User: I have a nanobody designed against a single-stranded DNA-binding protein from an unclassified Spirochaetota bacterium.

Target: MYNALNLSIIEGNLVRDPELFYTKNGSALCKIDVAVSASRKVDDKYVKEVSYISVNTWNKVAEASAKYLKKGSAIRARGRLKQSTWLDKNGKKNYKIFVDASNIDFLSSGGKNREKSAETETEKVPF

Starting nanobody: EVQLLESGGGLVQAGDSLRLSCAASGRTFSRYIMGWFRQAPGKEREFVAAILGSGTITYYADSVKGRFTISRDNAKNTVYLQMNSLKPEDTAIYYCAARGTLTAGGNFNADKYAYWGQGTQVTVSS

In silico complex, binder last:
Amino acid sequence: MYNALNLSIIEGNLVRDPELFYTKNGSALCKIDVAVSASRKVDDKYVKEVSYISVNTWNKVAEASAKYLKKGSAIRARGRLKQSTWLDKNGKKNYKIFVDASNIDFLSSGGKNREKSAETETEKVPF
Amino acid sequence: EVQLLESGGGLVQAGDSLRLSCAASGRTFSRYIMGWFRQAPGKEREFVAAILGSGTITYYADSVKGRFTISRDNAKNTVYLQMNSLKPEDTAIYYCAARGTLTAGGNFNADKYAYWGQGTQVTVSS
Repeated sequence: MYNALNLSIIEGNLVRDPELFYTKNGSALCKIDVAVSASRKVDDKYVKEVSYISVNTWNKVAEASAKYLKKGSAIRARGRLKQSTWLDKNGKKNYKIFVDASNIDFLSSGGKNREKSAETETEKVPF
Repeated sequence: EVQLLESGGGLVQAGDSLRLSCAASGRTFSRYIMGWFRQAPGKEREFVAAILGSGTITYYADSVKGRFTISRDNAKNTVYLQMNSLKPEDTAIYYCAARGTLTAGGNFNADKYAYWGQGTQVTVSS
């Protein structure tokens, strides 16, 4: 099997509270929506950009994320980009790119001493 | 579809301990976030404790922290509430409950739970 390089690292703030689910087989899944902001000063004006990135994480990292994160929490997520695809009610094909995170660092606002990060154990990767 | 049945309630004296059990029937017990609630006469049902599917993450109401411990045994489809240092204020009907999802850091309103047991009475006398 050929494995292409696929690595994404993002940092930002939760736009809403995370949502924890359990799959049919009991695996924990946490869905996290992150605002990734950038500002550049051009002359006397800031130019702002925000990207809204979906992050999924699994198992122990998922449960820890659901416990300790809330709207506004700062995180750094590391994982791979993945695509989900589905048909909506009208038969239209939809797809979404998200970060499938194996690691999430819980960042404190403005502080240097970050809480210990949660890491995904890899035993339940569905492939 | 999960059915829940509590047991272990009874009459005890202040300072005593009790252990409540909640047996679950149905498939894939580990997919449920389990909780304990209680309702004293004339009061609304209040949150006591919750435990996530793996059993390693727990939540407690402030009134029971340090005295009560929630745990689960996924092999036996059972959740437990160990109640130590019981007080008369702990007198209530205790309910086991289950839900499939959790939004945000410890929001355990009763209306978020889909499945409930019938309850078991705990009475703590002075």

How does it sit?

Model: The structures and binding changes here are all computed predictions, not measurements. Numbering runs sequentially along each chain, without an antibody scheme.

In CDR1, Thr28 meets the target's Lys24 and Asn25, and Ile33 rests on its Tyr22. CDR2 covers a target helix: Gly53 and Ser54 hydrogen-bond to the helix's Glu63, while Ile57, Thr58 and Tyr59 gather around its Lys67. Binder Leu52 bridges that helix and a neighboring strand. CDR3 follows the strand and the loop before it, making backbone hydrogen bonds to target Leu20 and Pro18.

User: Should swapping the binder's Gly105 to Arg be avoided?

Model: Not necessarily; it's predicted to be neutral. This CDR3 glycine only grazes target Ala66. Arginine forms a salt bridge with target Asp17 and leans on Lys70, while binder Thr103 gains contact with target Glu19. An exposed salt bridge may barely repay the cost of immobilizing a long side chain. The start remains the working design.

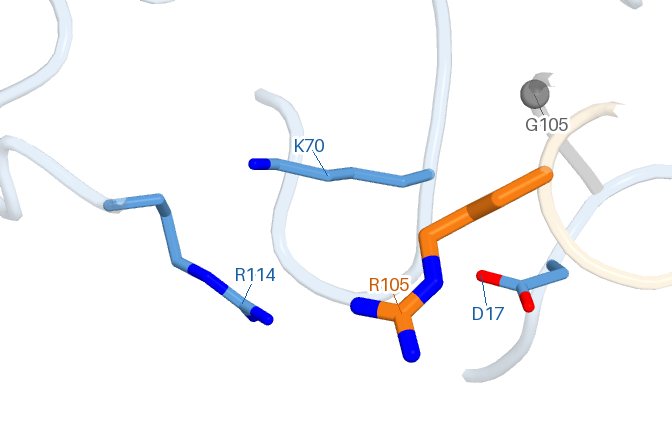
Gly105 to Arg near target Asp17, Lys70 and Arg114, with the old binder laid onto the new pose, the old residue gray, the new orange and the target blue. The close-ups each come from a single predicted structure, whose polar contacts are dashed; the discussion ignores those that don't recur across predictions.

User: With Gly55 to Pro and Gly105 to Asn, would you call it a stronger or weaker binder?

Model: Far weaker, by prediction. Neither glycine has much target contact, yet the variant cannot be placed reliably. Proline restricts the backbone and might distort CDR2, but this step doesn't separate the swaps.

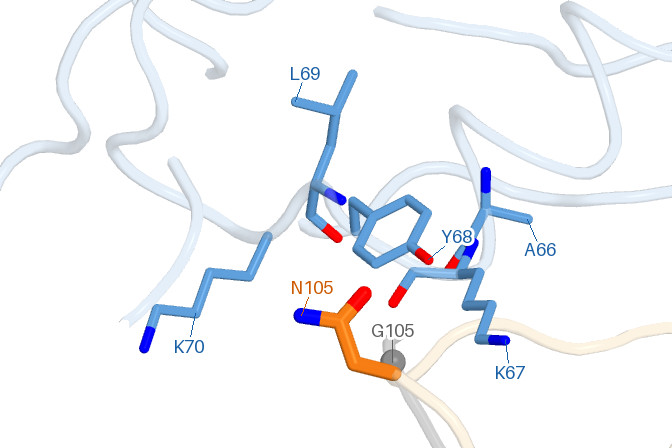
Gly105 to Asn beside target Ala66 through Lys70.

User: Does the Leu52 to Val variant hold onto the target as well as before?

Model: No, it's expected to hold on far less well. Leu52 lies against target Leu20 and Glu63, and with valine no dependable pose emerges. Valine is shorter and branches next to the backbone, so it probably cannot fill the space between strand and helix.

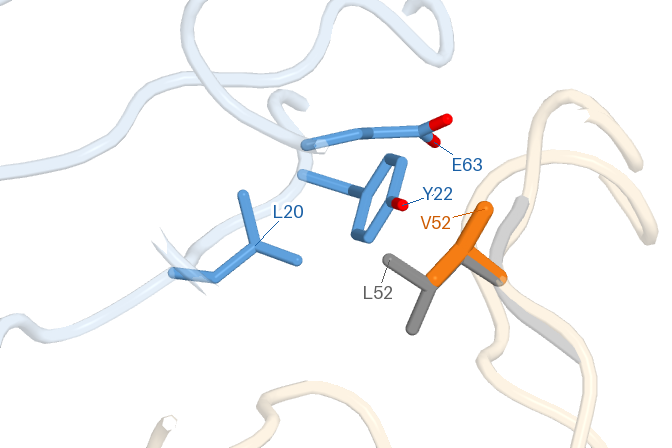
Leu52 to Val, laid onto the earlier pose, with target Leu20, Tyr22 and Glu63.

User: Does pairing Leu52 to Val with Gly53 to Asp undermine what the working design does well?

Model: Yes, severely, in the prediction. Gly53's backbone normally hydrogen-bonds to target Tyr22 and Glu63, and the variant's placement is uncertain. Aspartate could repel Glu63, but valine alone already causes a large loss, so aspartate's share is unknown.

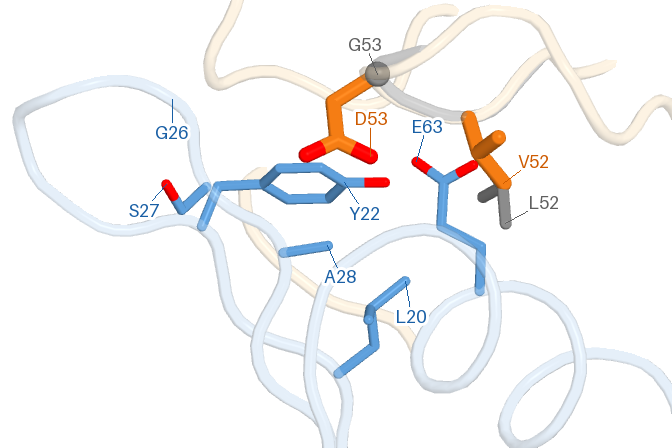
Leu52 to Val and Gly53 to Asp, overlaid on the earlier pose near target Leu20, Tyr22 and Glu63.

User: What do Tyr59 to Met and Leu102 to Tyr do to the strength of the complex?

Model: They greatly weaken the modelled complex. Tyr59 lies on target Lys67, and Leu102 pairs backbone to backbone with target Leu20. The variant has no convincing fit. Losing the flat ring against lysine, or adding bulk beside the strand, could be responsible.

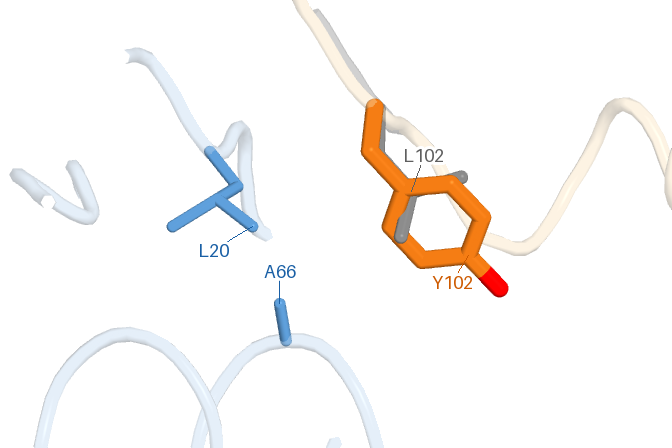
Leu102 to Tyr, laid onto the earlier pose, with target Leu20 and Ala66.

User: Should Ser54 to Asn with Leu102 to Val be avoided?

Model: Yes, predicted binding drops sharply. Ser54 hydrogen-bonds to target Glu63 through both backbone and hydroxyl, a geometry the longer asparagine may not match. Valine might also disturb the pairing with target Leu20. There is no trustworthy pose to check either idea against.

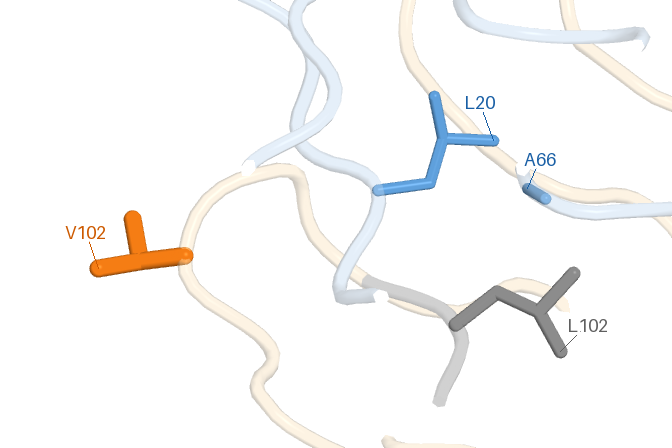
Leu102 to Val, overlaid on the earlier pose beside target Leu20 and Ala66.

User: Would Tyr59 to Glu plus Leu102 to Trp make a stronger or weaker binder?

Model: A much weaker one, as computed, with no settled position on the target. Glutamate could in principle attract target Lys67, but it gives up the ring resting there, and tryptophan may be too large beside target Leu20. Either swap could account for the loss.

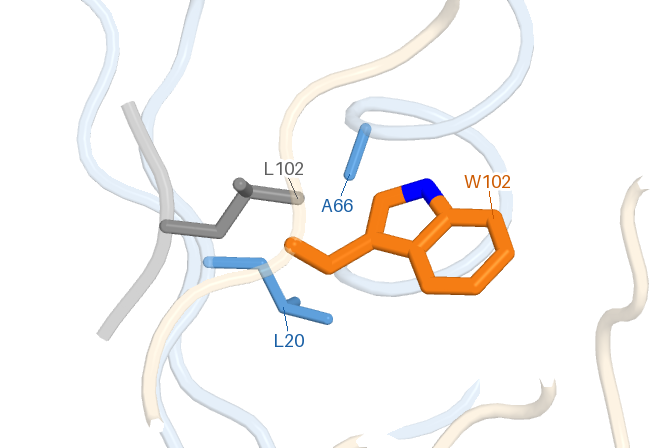
Leu102 to Trp with target Leu20 and Ala66.

User: With Leu52 to Asn and Ile57 to Tyr, does it still hold on as well?

Model: No, its predicted hold is far poorer, and its new contacts can't be read reliably. Asparagine puts a polar group where leucine meets target Leu20. Tyrosine puts a large ring where isoleucine fits against target Glu63 and Lys67. Both plausibly spoil the packing.

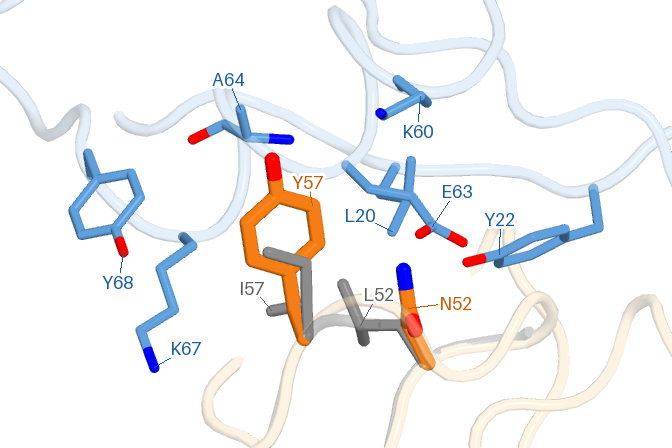
Leu52 to Asn and Ile57 to Tyr, laid onto the earlier pose near target Leu20, Tyr22, Glu63 and Lys67.

User: Does Leu52 to Ala alone undermine the working design?

Model: Yes, it's predicted to undermine it badly. No clear pose remains, and a lone methyl group presumably cannot span target Leu20 and Glu63. Together with valine, this suggests the position needs leucine's reach as well as its hydrophobicity.

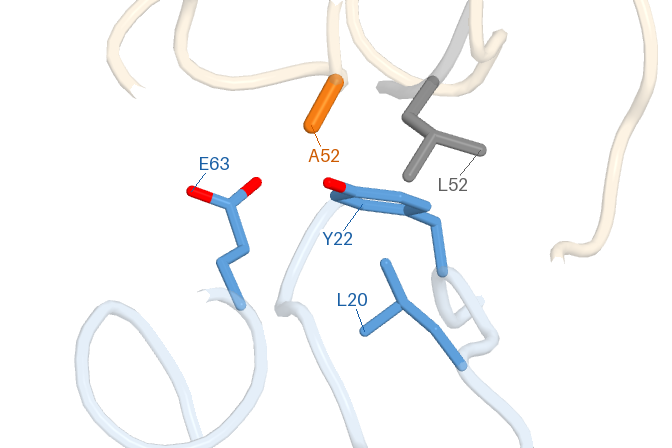
Leu52 to Ala with target Leu20, Tyr22 and Glu63.

User: What do Ile57 to Val and Thr101 to Ser do to the complex?

Model: They strengthen it, according to the prediction. Each removes a methyl group and keeps the same partners: Val57 still touches target Glu63 and Lys67, and Ser101 still touches target Phe21. The contacts don't explain the gain, and neither swap can be credited alone. Both enter the working design.

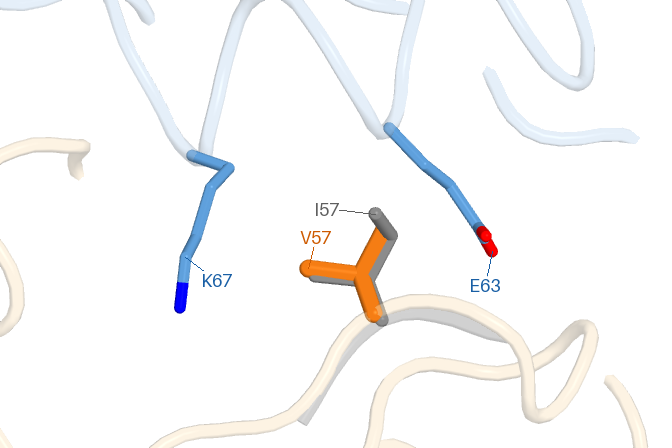
Ile57 to Val with target Glu63 and Lys67.

User: Should Gly100 to Thr be avoided?

Model: No, it boosts predicted binding. Glycine only skims target Phe21 and Tyr22, whereas Thr100 makes a backbone-to-backbone hydrogen bond with Tyr22, extending CDR3's pairing along the strand. Binder Arg31 also settles against Tyr22 and hydrogen-bonds to the target backbone there and at Thr23. Threonine is less flexible than glycine and may steady the loop in a shape suited to pairing. The working design now carries Val57, Thr100 and Ser101.

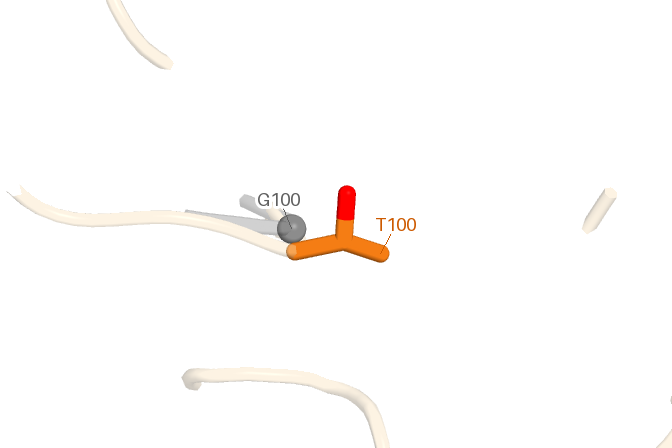
Gly100 to Thr, with no target residue close enough to be drawn.

User: If Gly105 to Arg were made on this background, would the binder be stronger or weaker?

Model: Neither; the prediction is comparable to before. Where glycine brushes target Ala66, arginine gains hydrogen bonds with target Asp17 and Lys67, but sits near the like charge of Lys70. Binder Thr103 and Ala104 also lose their hydrogen bonds to target Glu19 and Pro18. Gains and losses seem to cancel, and Gly105 stays.

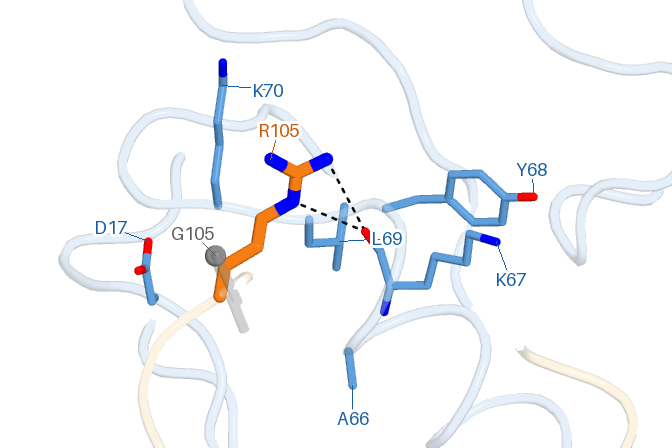
Gly105 to Arg with target Asp17 and Ala66 through Lys70.

User: Does a variant with Ser30 to Arg and Ile33 to Leu hold on as well?

Model: No, it's modelled to hold on less well. Arg30 rests on target Gly26, which serine hardly reaches, but Leu33 loses isoleucine's contact with target Tyr22. Binder Arg31 loses its hydrogen bond to that tyrosine too, and Thr103 leaves target Glu19. A looser fit around Tyr22 is a plausible cause.

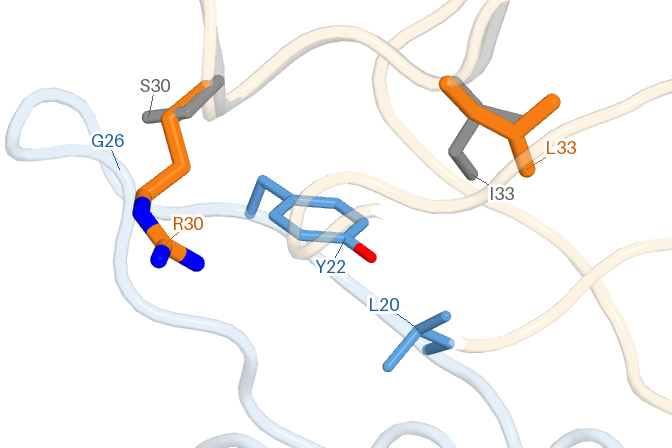
Ser30 to Arg and Ile33 to Leu with target Leu20, Tyr22 and Gly26.

User: Does Thr100 to Leu undermine the working design?

Model: Yes, computed binding falls. The backbone bond to target Tyr22 survives, but binder Thr103 loses its hydrogen bond and packing with target Glu19. That suggests threonine's compact, branched side chain supports the wider loop in a way leucine doesn't. Thr100 stays.

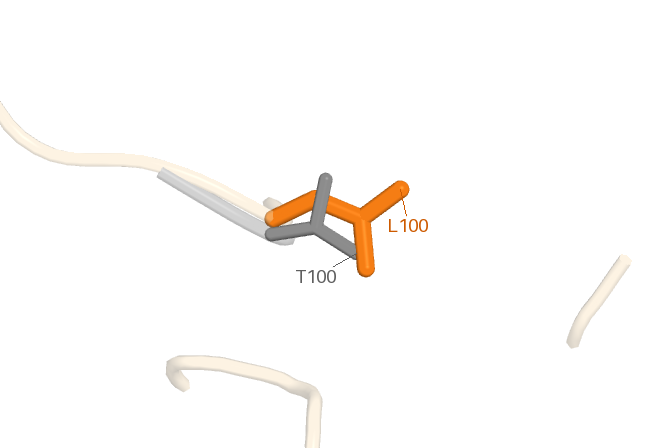
Thr100 to Leu, with no target residue near enough to show.

User: What do Ile33 to Phe and Gly53 to Tyr do to the strength of the complex?

Model: They're predicted to weaken it drastically. Both original residues meet target Tyr22, and Gly53 also bonds to target Glu63. The variant finds no credible pose, perhaps because two added rings overcrowd this close approach.

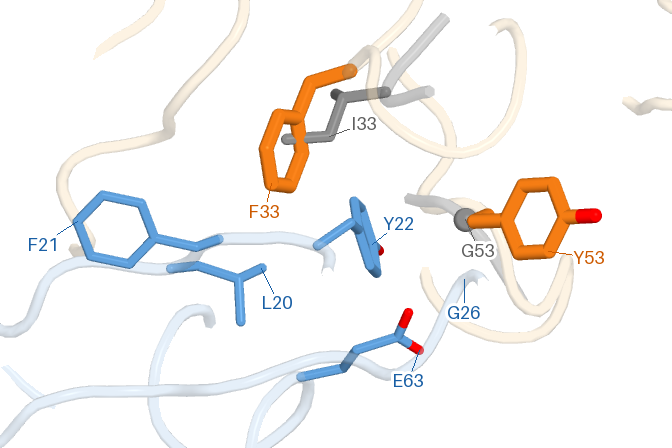
Ile33 to Phe and Gly53 to Tyr, overlaid on the earlier pose near target Leu20, Phe21, Tyr22 and Glu63.

User: Should Thr56 to Val be avoided?

Model: Not necessarily; the expected effect is neutral. Threonine makes only glancing contact with target Glu63, and the similarly shaped valine has no lasting contact, so the hydroxyl seems to contribute little. The working design keeps Thr56.

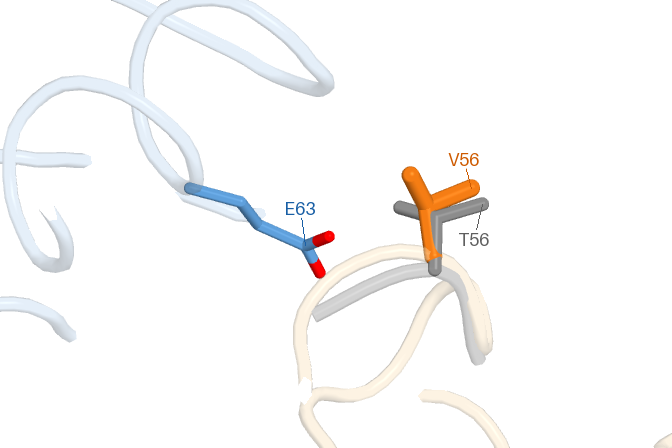
Thr56 to Val with target Glu63.

User: Would Thr58 to Ile with Tyr59 to Arg give a stronger or weaker binder?

Model: Weaker, by prediction. Position 58 loses its backbone hydrogen bond to target Lys67, and Arg59 lacks tyrosine's contact with that lysine, possibly through charge repulsion. Binder Val57 trades its packing on the helix for a backbone bond to Lys67. New contacts from Thr56 to target Glu63 and from Leu102 to target Leu20 apparently don't compensate.

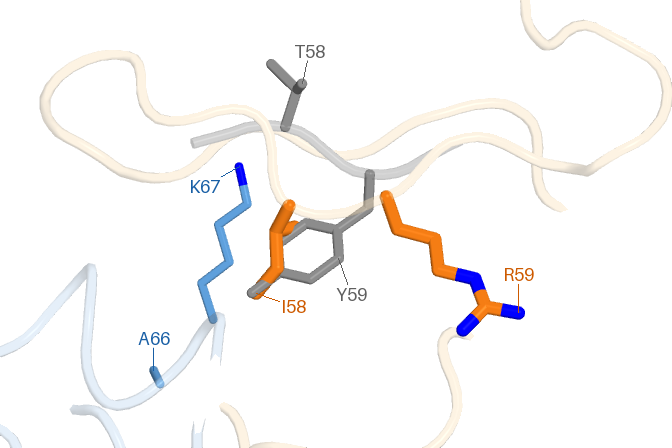
Thr58 to Ile and Tyr59 to Arg with target Ala66 and Lys67.

User: With Leu102 to Val and Ala104 to Val, does it still hold on as well?

Model: No, it's predicted to hold on far less well. Both positions keep their backbone bonds, to target Leu20 and Pro18 respectively, and Val102 even adds packing against Leu20. Binder Thr103 loses its hydrogen bond to target Glu19, but that also happens in a neutral step, so the contacts don't explain so large a drop.

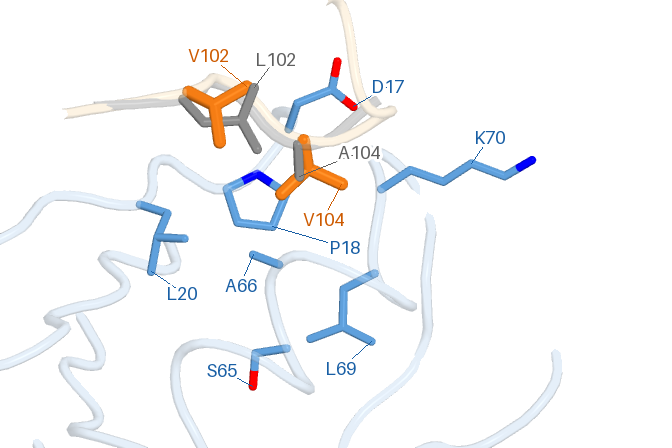
Leu102 to Val and Ala104 to Val near target Pro18, Leu20, Ala66 and Leu69.

User: Which design comes out best overall?

Model: The one carrying Ile57 to Val, Gly100 to Thr and Thr101 to Ser. It is predicted to bind far better than the start, with a confidently modelled interface.

Final nanobody: EVQLLESGGGLVQAGDSLRLSCAASGRTFSRYIMGWFRQAPGKEREFVAAILGSGTVTYYADSVKGRFTISRDNAKNTVYLQMNSLKPEDTAIYYCAARTSLTAGGNFNADKYAYWGQGTQVTVSS

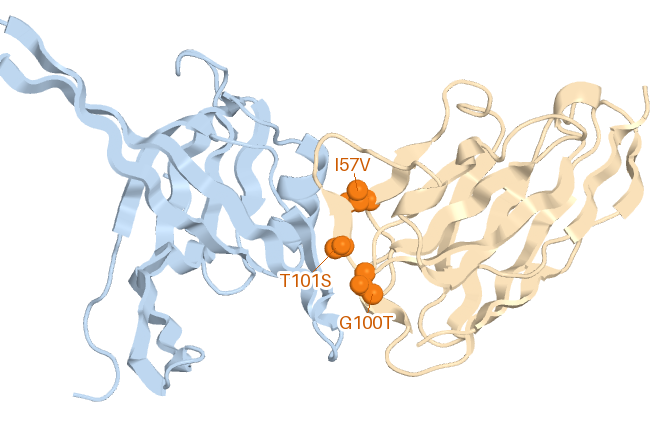
The whole final complex, with the target pale blue, the binder pale orange and the side chains that differ from the start as orange spheres.

User: What does this target want from a binder?

Model: The predictions favor a CDR3 whose backbone pairs with the target's, joining binder positions 100, 102 and 104 to Tyr22, Leu20 and Pro18. Threonine does better than glycine or leucine at 100. Leu102 and the small Ala104 are worth keeping, though they only change in paired swaps.

In CDR2, the clearest preference is Leu52, reaching between target Leu20 and Glu63. The favored design also has small Gly53 and Ser54 bonding to Glu63, with compact Val57, the Thr58 backbone and aromatic Tyr59 around target Lys67. From CDR1, Arg31 and Ile33 hold target Tyr22.

The predictions argue against shortening Leu52 and, less certainly because the swaps come in pairs, against aromatic rings at binder positions 33, 53, 57 or 102, proline at 55, or replacing Tyr59. At the rim, Arg105 and Val56 bring no expected gain.